# A nanobody against Protein SCO1/2

A lysine on an exposed loop marks this site on Protein SCO1/2 from Sphingomonadaceae. It offers a binder both a positive charge and a long hydrocarbon stem, with small polar residues and hydrophobic patches nearby.

Target sequence: MNLPRIALLSLLLSLGPVLAGCDKTPPAEPPLAGSSIGGPFTLIDQQGKTVRASDFAGKYRIVYFGYTYCPDVCPVDMQNIGGGMAKLRPTDPDLARKVAVIFISLDPERDTPDVVGKFVSAFGPDIIGLTGSAKAIDAAAKEYKVFYKKAQPEGASGYLINHSNAAYLMGPQGEPIALLSADESPQAVADELRKWVQ

Starting nanobody: EVQLLESGGGLVQPGGSLRLSCAASGRDIEYLILAWFRQAPGKERELVSEIFGDDPPKYADSVKGRFTISRDNSKNTLYLQMNSLKPEDTAVYYCNAINLGHGGIGVYWGQGTLVTVSS

Predicted structure:
Amino acid sequence: MNLPRIALLSLLLSLGPVLAGCDKTPPAEPPLAGSSIGGPFTLIDQQGKTVRASDFAGKYRIVYFGYTYCPDVCPVDMQNIGGGMAKLRPTDPDLARKVAVIFISLDPERDTPDVVGKFVSAFGPDIIGLTGSAKAIDAAAKEYKVFYKKAQPEGASGYLINHSNAAYLMGPQGEPIALLSADESPQAVADELRKWVQ
Amino acid sequence: EVQLLESGGGLVQPGGSLRLSCAASGRDIEYLILAWFRQAPGKERELVSEIFGDDPPKYADSVKGRFTISRDNSKNTLYLQMNSLKPEDTAVYYCNAINLGHGGIGVYWGQGTLVTVSS
């Protein structure tokens, strides 16, 4: 009488994985899995505190490279990232607590800790703004495969930085997971975080 | 949208050579993070090599000195030259591109090409 109940329970437990394997592409694998994007950094936050990539161990991270003098793209992308987090806090508070939002400056000459701190505060609470030496910033950008180059358009009162505009979602061990649609909407960012953050 | 098409896989003896090609369309490859991945039977997909901008190419330890990644921007094509092939190199090889800029931010994969190293 006892073996049929154990066999039925074991059979029910074995059926779950079979349903996940119907797609030709590998199911549920993060788009950036196995990529070399990411790595160590040592930078300075908006309070002048040294921050290392290892300080985020156990947390998912949204990592965005930009600069505070960016006229349009960086503020829009950061507003969508911050807005995505704001959508999650009331509906998915445990998920939201697992995510750190990190802005990394590409512009050490103008983006001091105070300047970066004022910039990131406009987009939401608890956003970490990082700057540092030109060498430290360049090392971080290389680890994340970020192109950047100064440009000074004729007649401009200062320089711009042409750079990669991707928002990276990194996992708890610093592994690359996905590119977030920070250029679309706050809702797109929130939906992607719900998909990947476990 | 970026599209990737691999070719050049096949059966080869240990110690032999193959050259894989990945033809890209939809974006100039000089603006992409380009990589070769492989997946052996029963194993997870692993990075083989990566090329990006003016940075030195990266290689998995298992292929260093034997494999060479390169690109030809005029042909919009990524290559993997595989020398001194071993049975352990048997896998499906995938071309990968990551676009971080104009023309669709995203991650793109080819369909894969089978490399079999067998005596």

Every structure and every change in binding described here is computed, not measured. Residues are numbered sequentially along each chain, not by an antibody scheme. All mutations are in the nanobody, and each variant is built on and compared with the best design so far.

## The three binding loops

What does leucine in place of Gly106 do?

Prediction: A large loss in binding. This CDR3 glycine only grazes the target's Leu179, and with leucine the nanobody has no reliable placement on the target. The loop may need the space or backbone freedom that glycine allows.

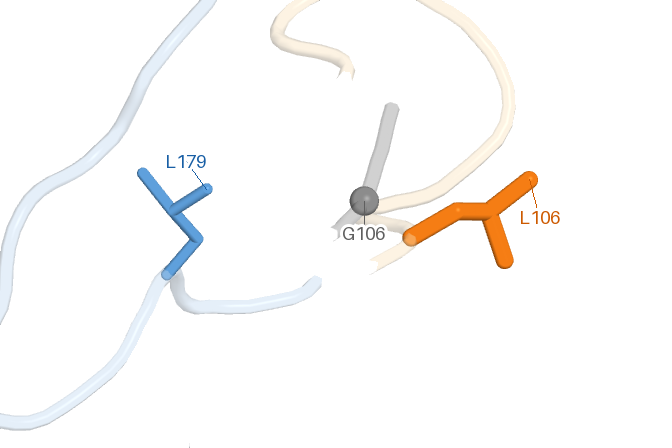
Leucine in place of Gly106 near the target's Leu179, with the old side chain gray, the new one orange and target residues blue. Throughout, dashed lines are the polar contacts of just the one model drawn; some don't hold up in repeat predictions, and the text doesn't count them.

What about arginine in place of Glu50, together with leucine in place of Asp55?

Prediction: The variant ranks far lower. In CDR2, Glu50 hydrogen-bonds to the target's Ser36, while Asp55 makes no lasting contact. The mutated complex is too uncertain to interpret. A positive arginine could be unwelcome near the target's Lys145, but the two mutations cannot be judged separately.

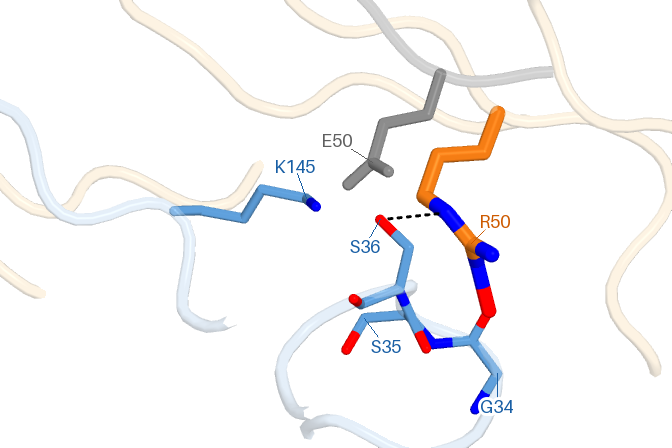
Arginine in place of Glu50, with the target's Gly34, Ser35, Ser36 and Lys145.

How does glutamine in place of Ile33 fare?

Prediction: Binding is predicted to weaken. Ile33, in CDR1, rests against the target's Ile37 and Lys145, and the glutamine variant finds no dependable binding position. A polar amide is probably a poor substitute for a branched hydrocarbon on that surface.

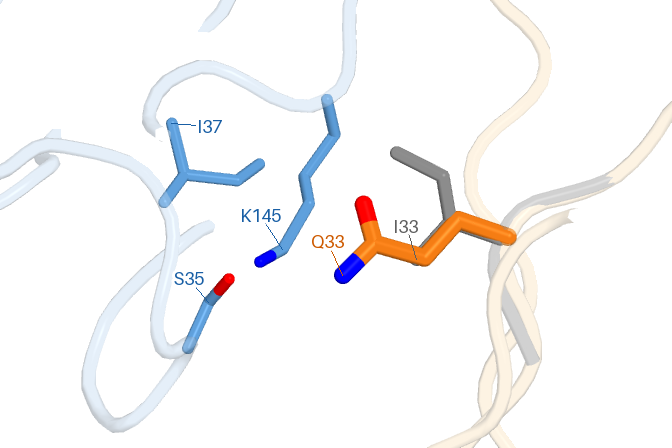
Glutamine in place of Ile33, with the target's Ser35, Ile37 and Lys145.

What follows from tyrosine in place of Glu30 and histidine in place of Glu50?

Prediction: Predicted affinity is lower. Glu30, in CDR1, has no regular partner on the target, whereas Glu50 has its hydrogen bond to the target's Ser36. Losing that carboxylate is a plausible cause, although the new complex is unresolved and the tyrosine may contribute.

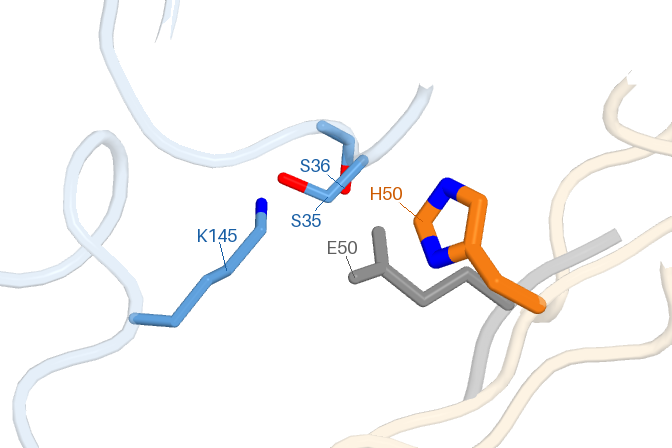
Histidine in place of Glu50, with the target's Ser35, Ser36 and Lys145.

## The CDR3 contacts and neighbouring CDR2

What happens with tryptophan in place of Leu100?

Prediction: The design ranks lower. Leu100, in CDR3, nestles among the target's Lys145, Ser164, Ala166, Tyr168 and Leu179, and its backbone hydrogen-bonds to that of the target's Asn165. Tryptophan yields no trustworthy complex, perhaps because its double ring is too large for this pocket.

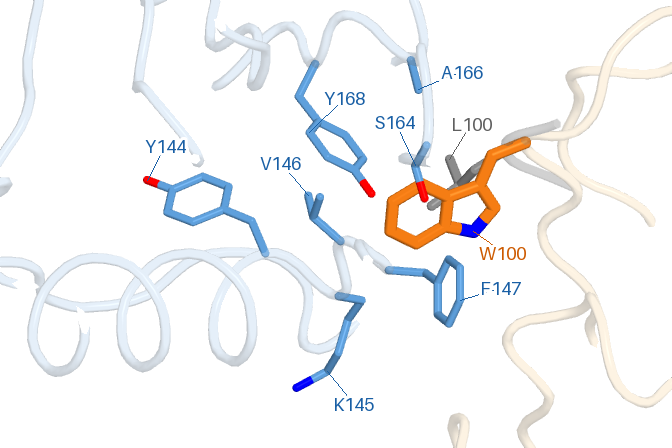
Tryptophan in place of Leu100, with the target's Tyr144 to Phe147, Ser164, Ala166 and Tyr168.

What about threonine in place of Glu50, with valine in place of Ile98?

Prediction: A large predicted loss. Both side chains become shorter, so threonine may fall short of the target's Ser36, and valine may cover less of the target's Leu32, which Ile98 touches from CDR3. With the variant's placement uncertain, neither explanation can be confirmed.

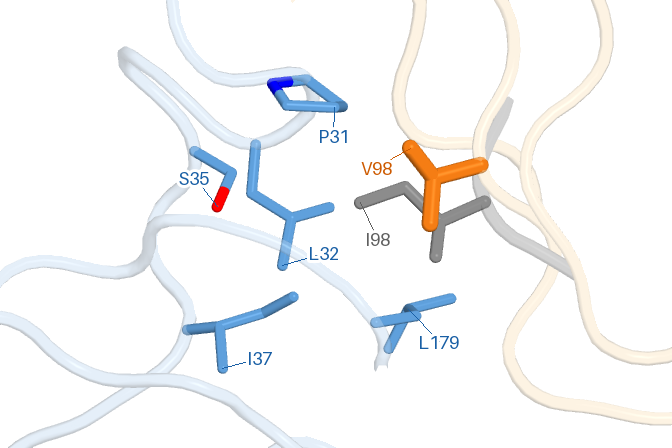
Valine in place of Ile98, with the target's Pro31, Leu32, Ser35, Ile37 and Leu179.

Does asparagine in place of Phe52 make a difference?

Prediction: The ranking is about the same. The CDR2 phenylalanine lies against the target's Lys145, which asparagine only brushes. Elsewhere, the nanobody's Tyr94 gains contact with the target's Pro26. The ring appears dispensable in this setting, and the mutation is not kept.

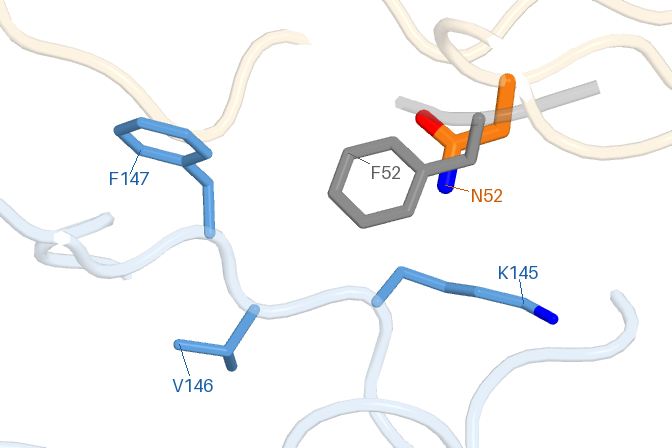
Asparagine in place of Phe52, with the target's Lys145, Val146 and Phe147.

How does phenylalanine in place of Leu100 compare?

Prediction: It is predicted to weaken binding. Leucine's fit beside the target's Ala166 and Tyr168 gives way to an ill-defined complex. Together with the tryptophan result, this suggests that the pocket has little room for an aromatic ring.

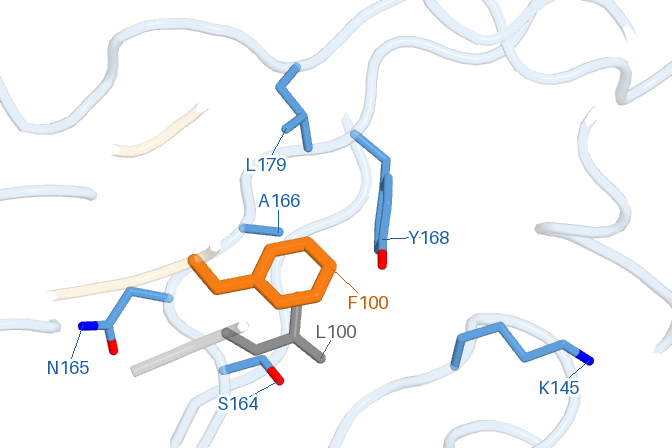
Phenylalanine in place of Leu100, with the target's Lys145, Ser164, Asn165, Ala166, Tyr168 and Leu179.

And phenylalanine in place of Leu100 combined with leucine in place of Gly106?

Prediction: Predicted affinity is far lower. Both original residues touch the target's Leu179, the glycine only lightly, and enlarging them leaves no convincing arrangement of the two proteins. Each mutation ranks lower alone, and neither rescues the other. The starting nanobody remains the best design so far.

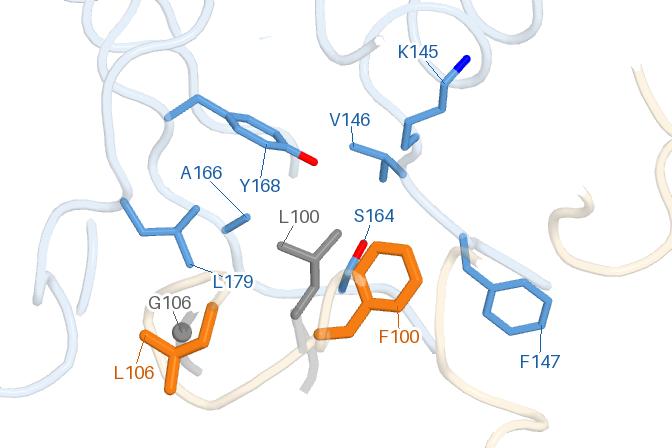
Phenylalanine in place of Leu100 and leucine in place of Gly106, with the target's Lys145 to Phe147, Ser164, Ala166, Tyr168 and Leu179.

## The rim of the interface

What comes of asparagine in place of Asp55 and histidine in place of Ile105?

Prediction: A predicted gain, making this the best design so far. Asp55 has no consistent contact, but Asn55 leans on the target's Lys142 and hydrogen-bonds to its backbone. An amide can donate such a bond, which a carboxylate cannot. In CDR3, His105 keeps isoleucine's faint contacts with the target's Asn165, Leu179 and Asp183 and also brushes Ala166 and Leu180.

Unchanged residues gain too: the nanobody's Phe52 reaches the target's Val146, and its His102 meets the target's Asp183 and hydrogen-bonds to Asp77. Both mutations are carried forward, with their individual shares unknown.

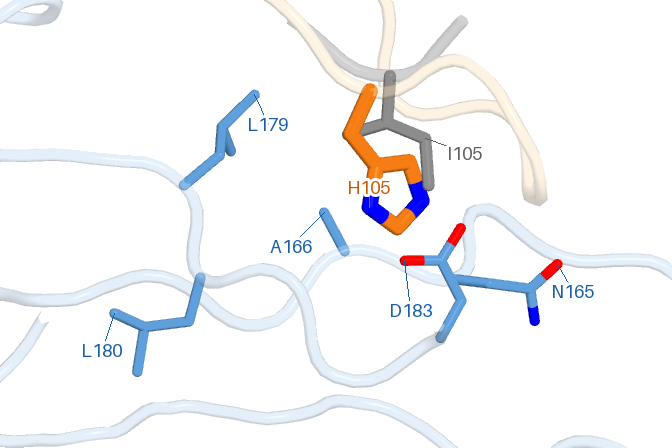
Histidine in place of Ile105, with the target's Asn165, Ala166, Leu179, Leu180 and Asp183.

What about isoleucine in place of Lys58, with serine in place of Gly101?

Prediction: The variant ranks higher and becomes the best design so far. In the design it replaces, Lys58 of CDR2 sits close to the target's Lys145, positive beside positive. Neutral isoleucine just skims the target's Ser36 and Lys145, while Ser101 in CDR3 adds a light touch on the target's Asn165 that glycine lacks. Relief of repulsion is a reasonable explanation, but the pair is tested, and kept, together.

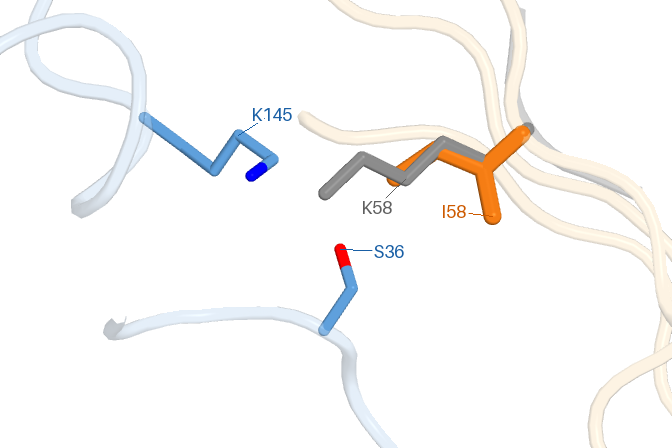
Isoleucine in place of Lys58, with the target's Ser36 and Lys145.

What is the effect of glutamine in place of Asn55 and serine in place of His102?

Prediction: Predicted affinity is essentially unchanged. Gln55 still rests on the target's Lys142 but loses the hydrogen bond to its backbone. Ser102 gives up histidine's bond to the target's Asp77 and its packing against Val73, Asn165 and Asp183, making a backbone hydrogen bond to Asn165 instead. The contacts do not explain why so little changes. Asn55 and His102 stay.

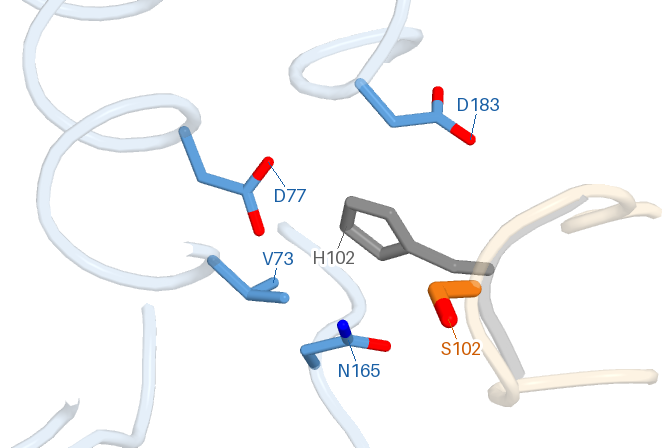
Serine in place of His102, with the target's Val73, Asp77, Asn165 and Asp183.

## Around the target's Lys145 and Tyr168

How do isoleucine in place of Leu100 and lysine in place of Val107 fare?

Prediction: They are predicted to weaken binding greatly. Ile100 keeps contact with the target's Ser164, Ala166 and Leu179, but loses Tyr168 and the backbone bond to Asn165. In CDR3, Lys107 retains valine's packing on the target's Pro31 and Leu32 and adds hydrogen bonds to the backbone of Pro31 and Ala33. The nanobody's His102 also leaves the target's Val73. Isoleucine's branch near the backbone may distort the loop, though the lysine could share the blame.

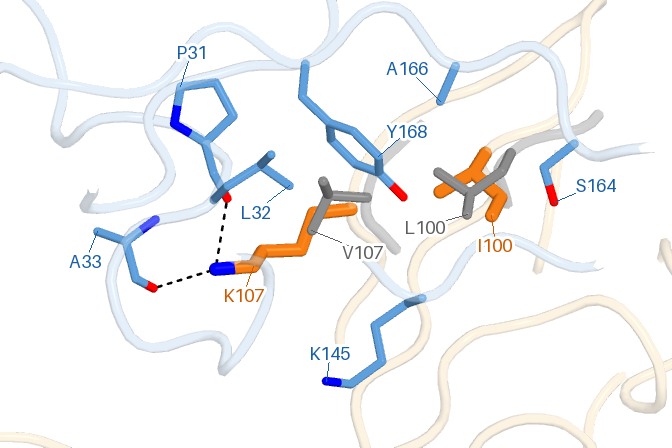
Isoleucine in place of Leu100 and lysine in place of Val107, with the target's Pro31 to Ala33, Lys145, Ser164, Ala166 and Tyr168.

What does threonine in place of Glu50 do alone?

Prediction: It ranks far lower. In the best design so far, Glu50 forms a salt bridge with the target's Lys145 as well as the hydrogen bond to Ser36. Short, uncharged threonine makes neither and scarcely reaches Ser36. A new backbone bond from the nanobody's Gly103 to the target's Asp183 does not compensate. A need for glutamate's reach and charge would fit every replacement tried here.

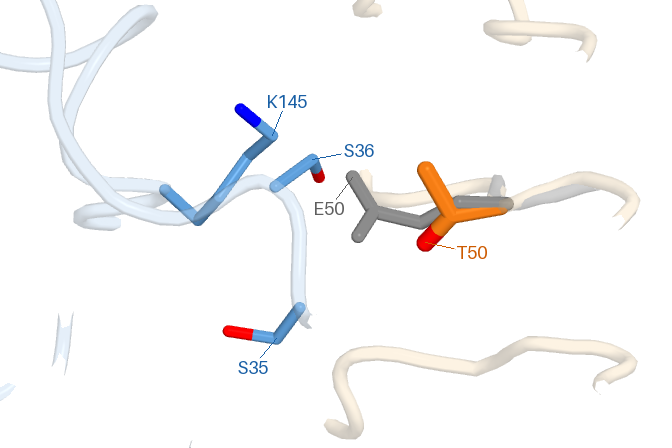
Threonine in place of Glu50, with the target's Ser35, Ser36 and Lys145.

What happens with asparagine in place of Leu100?

Prediction: A large predicted gain, and the mutation is kept. Asparagine preserves leucine's packing on the target's Tyr168 and its backbone bond to Asn165. It gives up other packing but hydrogen-bonds to the target's Ser164, Tyr168 and the backbone of Lys145, and adds a backbone-to-backbone bond with Ala166.

Nearby, the nanobody's His102 gains a bond to the backbone of the target's Asn165 while losing Val73, and its His105 settles against the target's Leu179 and Ser181. The pocket seems to favor a leucine-sized side chain that satisfies its polar groups, which tryptophan, phenylalanine and isoleucine cannot supply.

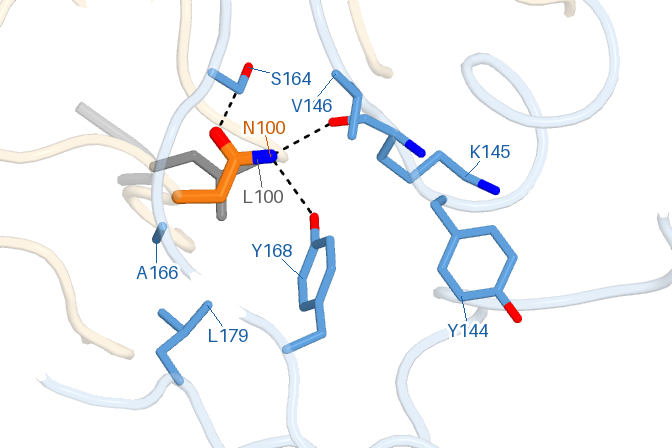
Asparagine in place of Leu100, with the target's Tyr144 to Val146, Ser164, Ala166, Tyr168 and Leu179.

## What the target asks of a binder

The best design overall carries Asn55, Ile58, Asn100, Ser101 and His105. It ranks far higher than the starting nanobody, and its interface is modelled with confidence.

Final nanobody: EVQLLESGGGLVQPGGSLRLSCAASGRDIEYLILAWFRQAPGKERELVSEIFGDNPPIYADSVKGRFTISRDNSKNTLYLQMNSLKPEDTAVYYCNAINNSHGGHGVYWGQGTLVTVSS

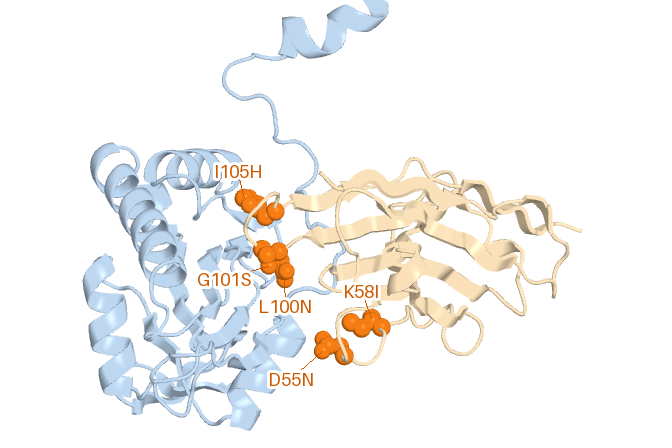
The whole final complex, with the target pale blue, the nanobody pale orange and the side chains that differ from the start as orange spheres.

The predictions most clearly favor two polar residues in the binder: a compact amide at position 100, bonding into the target's Ser164 and Tyr168 pocket, and glutamate at position 50, pairing with the target's Lys145 and Ser36. They also favor hydrophobic Ile33 against the target's Ile37 and Lys145, and glycine at position 106. The binder's Phe37, Ile98 and Val107 cover the target's Pro31 to Gly34 stretch, though none is tested alone.

At the rim, the predictions favor Asn55 with His105, and neutral Ile58 with Ser101, each supported only as a pair. Positions 52 and 102 appear more tolerant. They argue against aromatic rings at position 100, leucine at 106, glutamine at 33, removing the acid at 50 and, less certainly, placing positive charge beside the target's Lys145.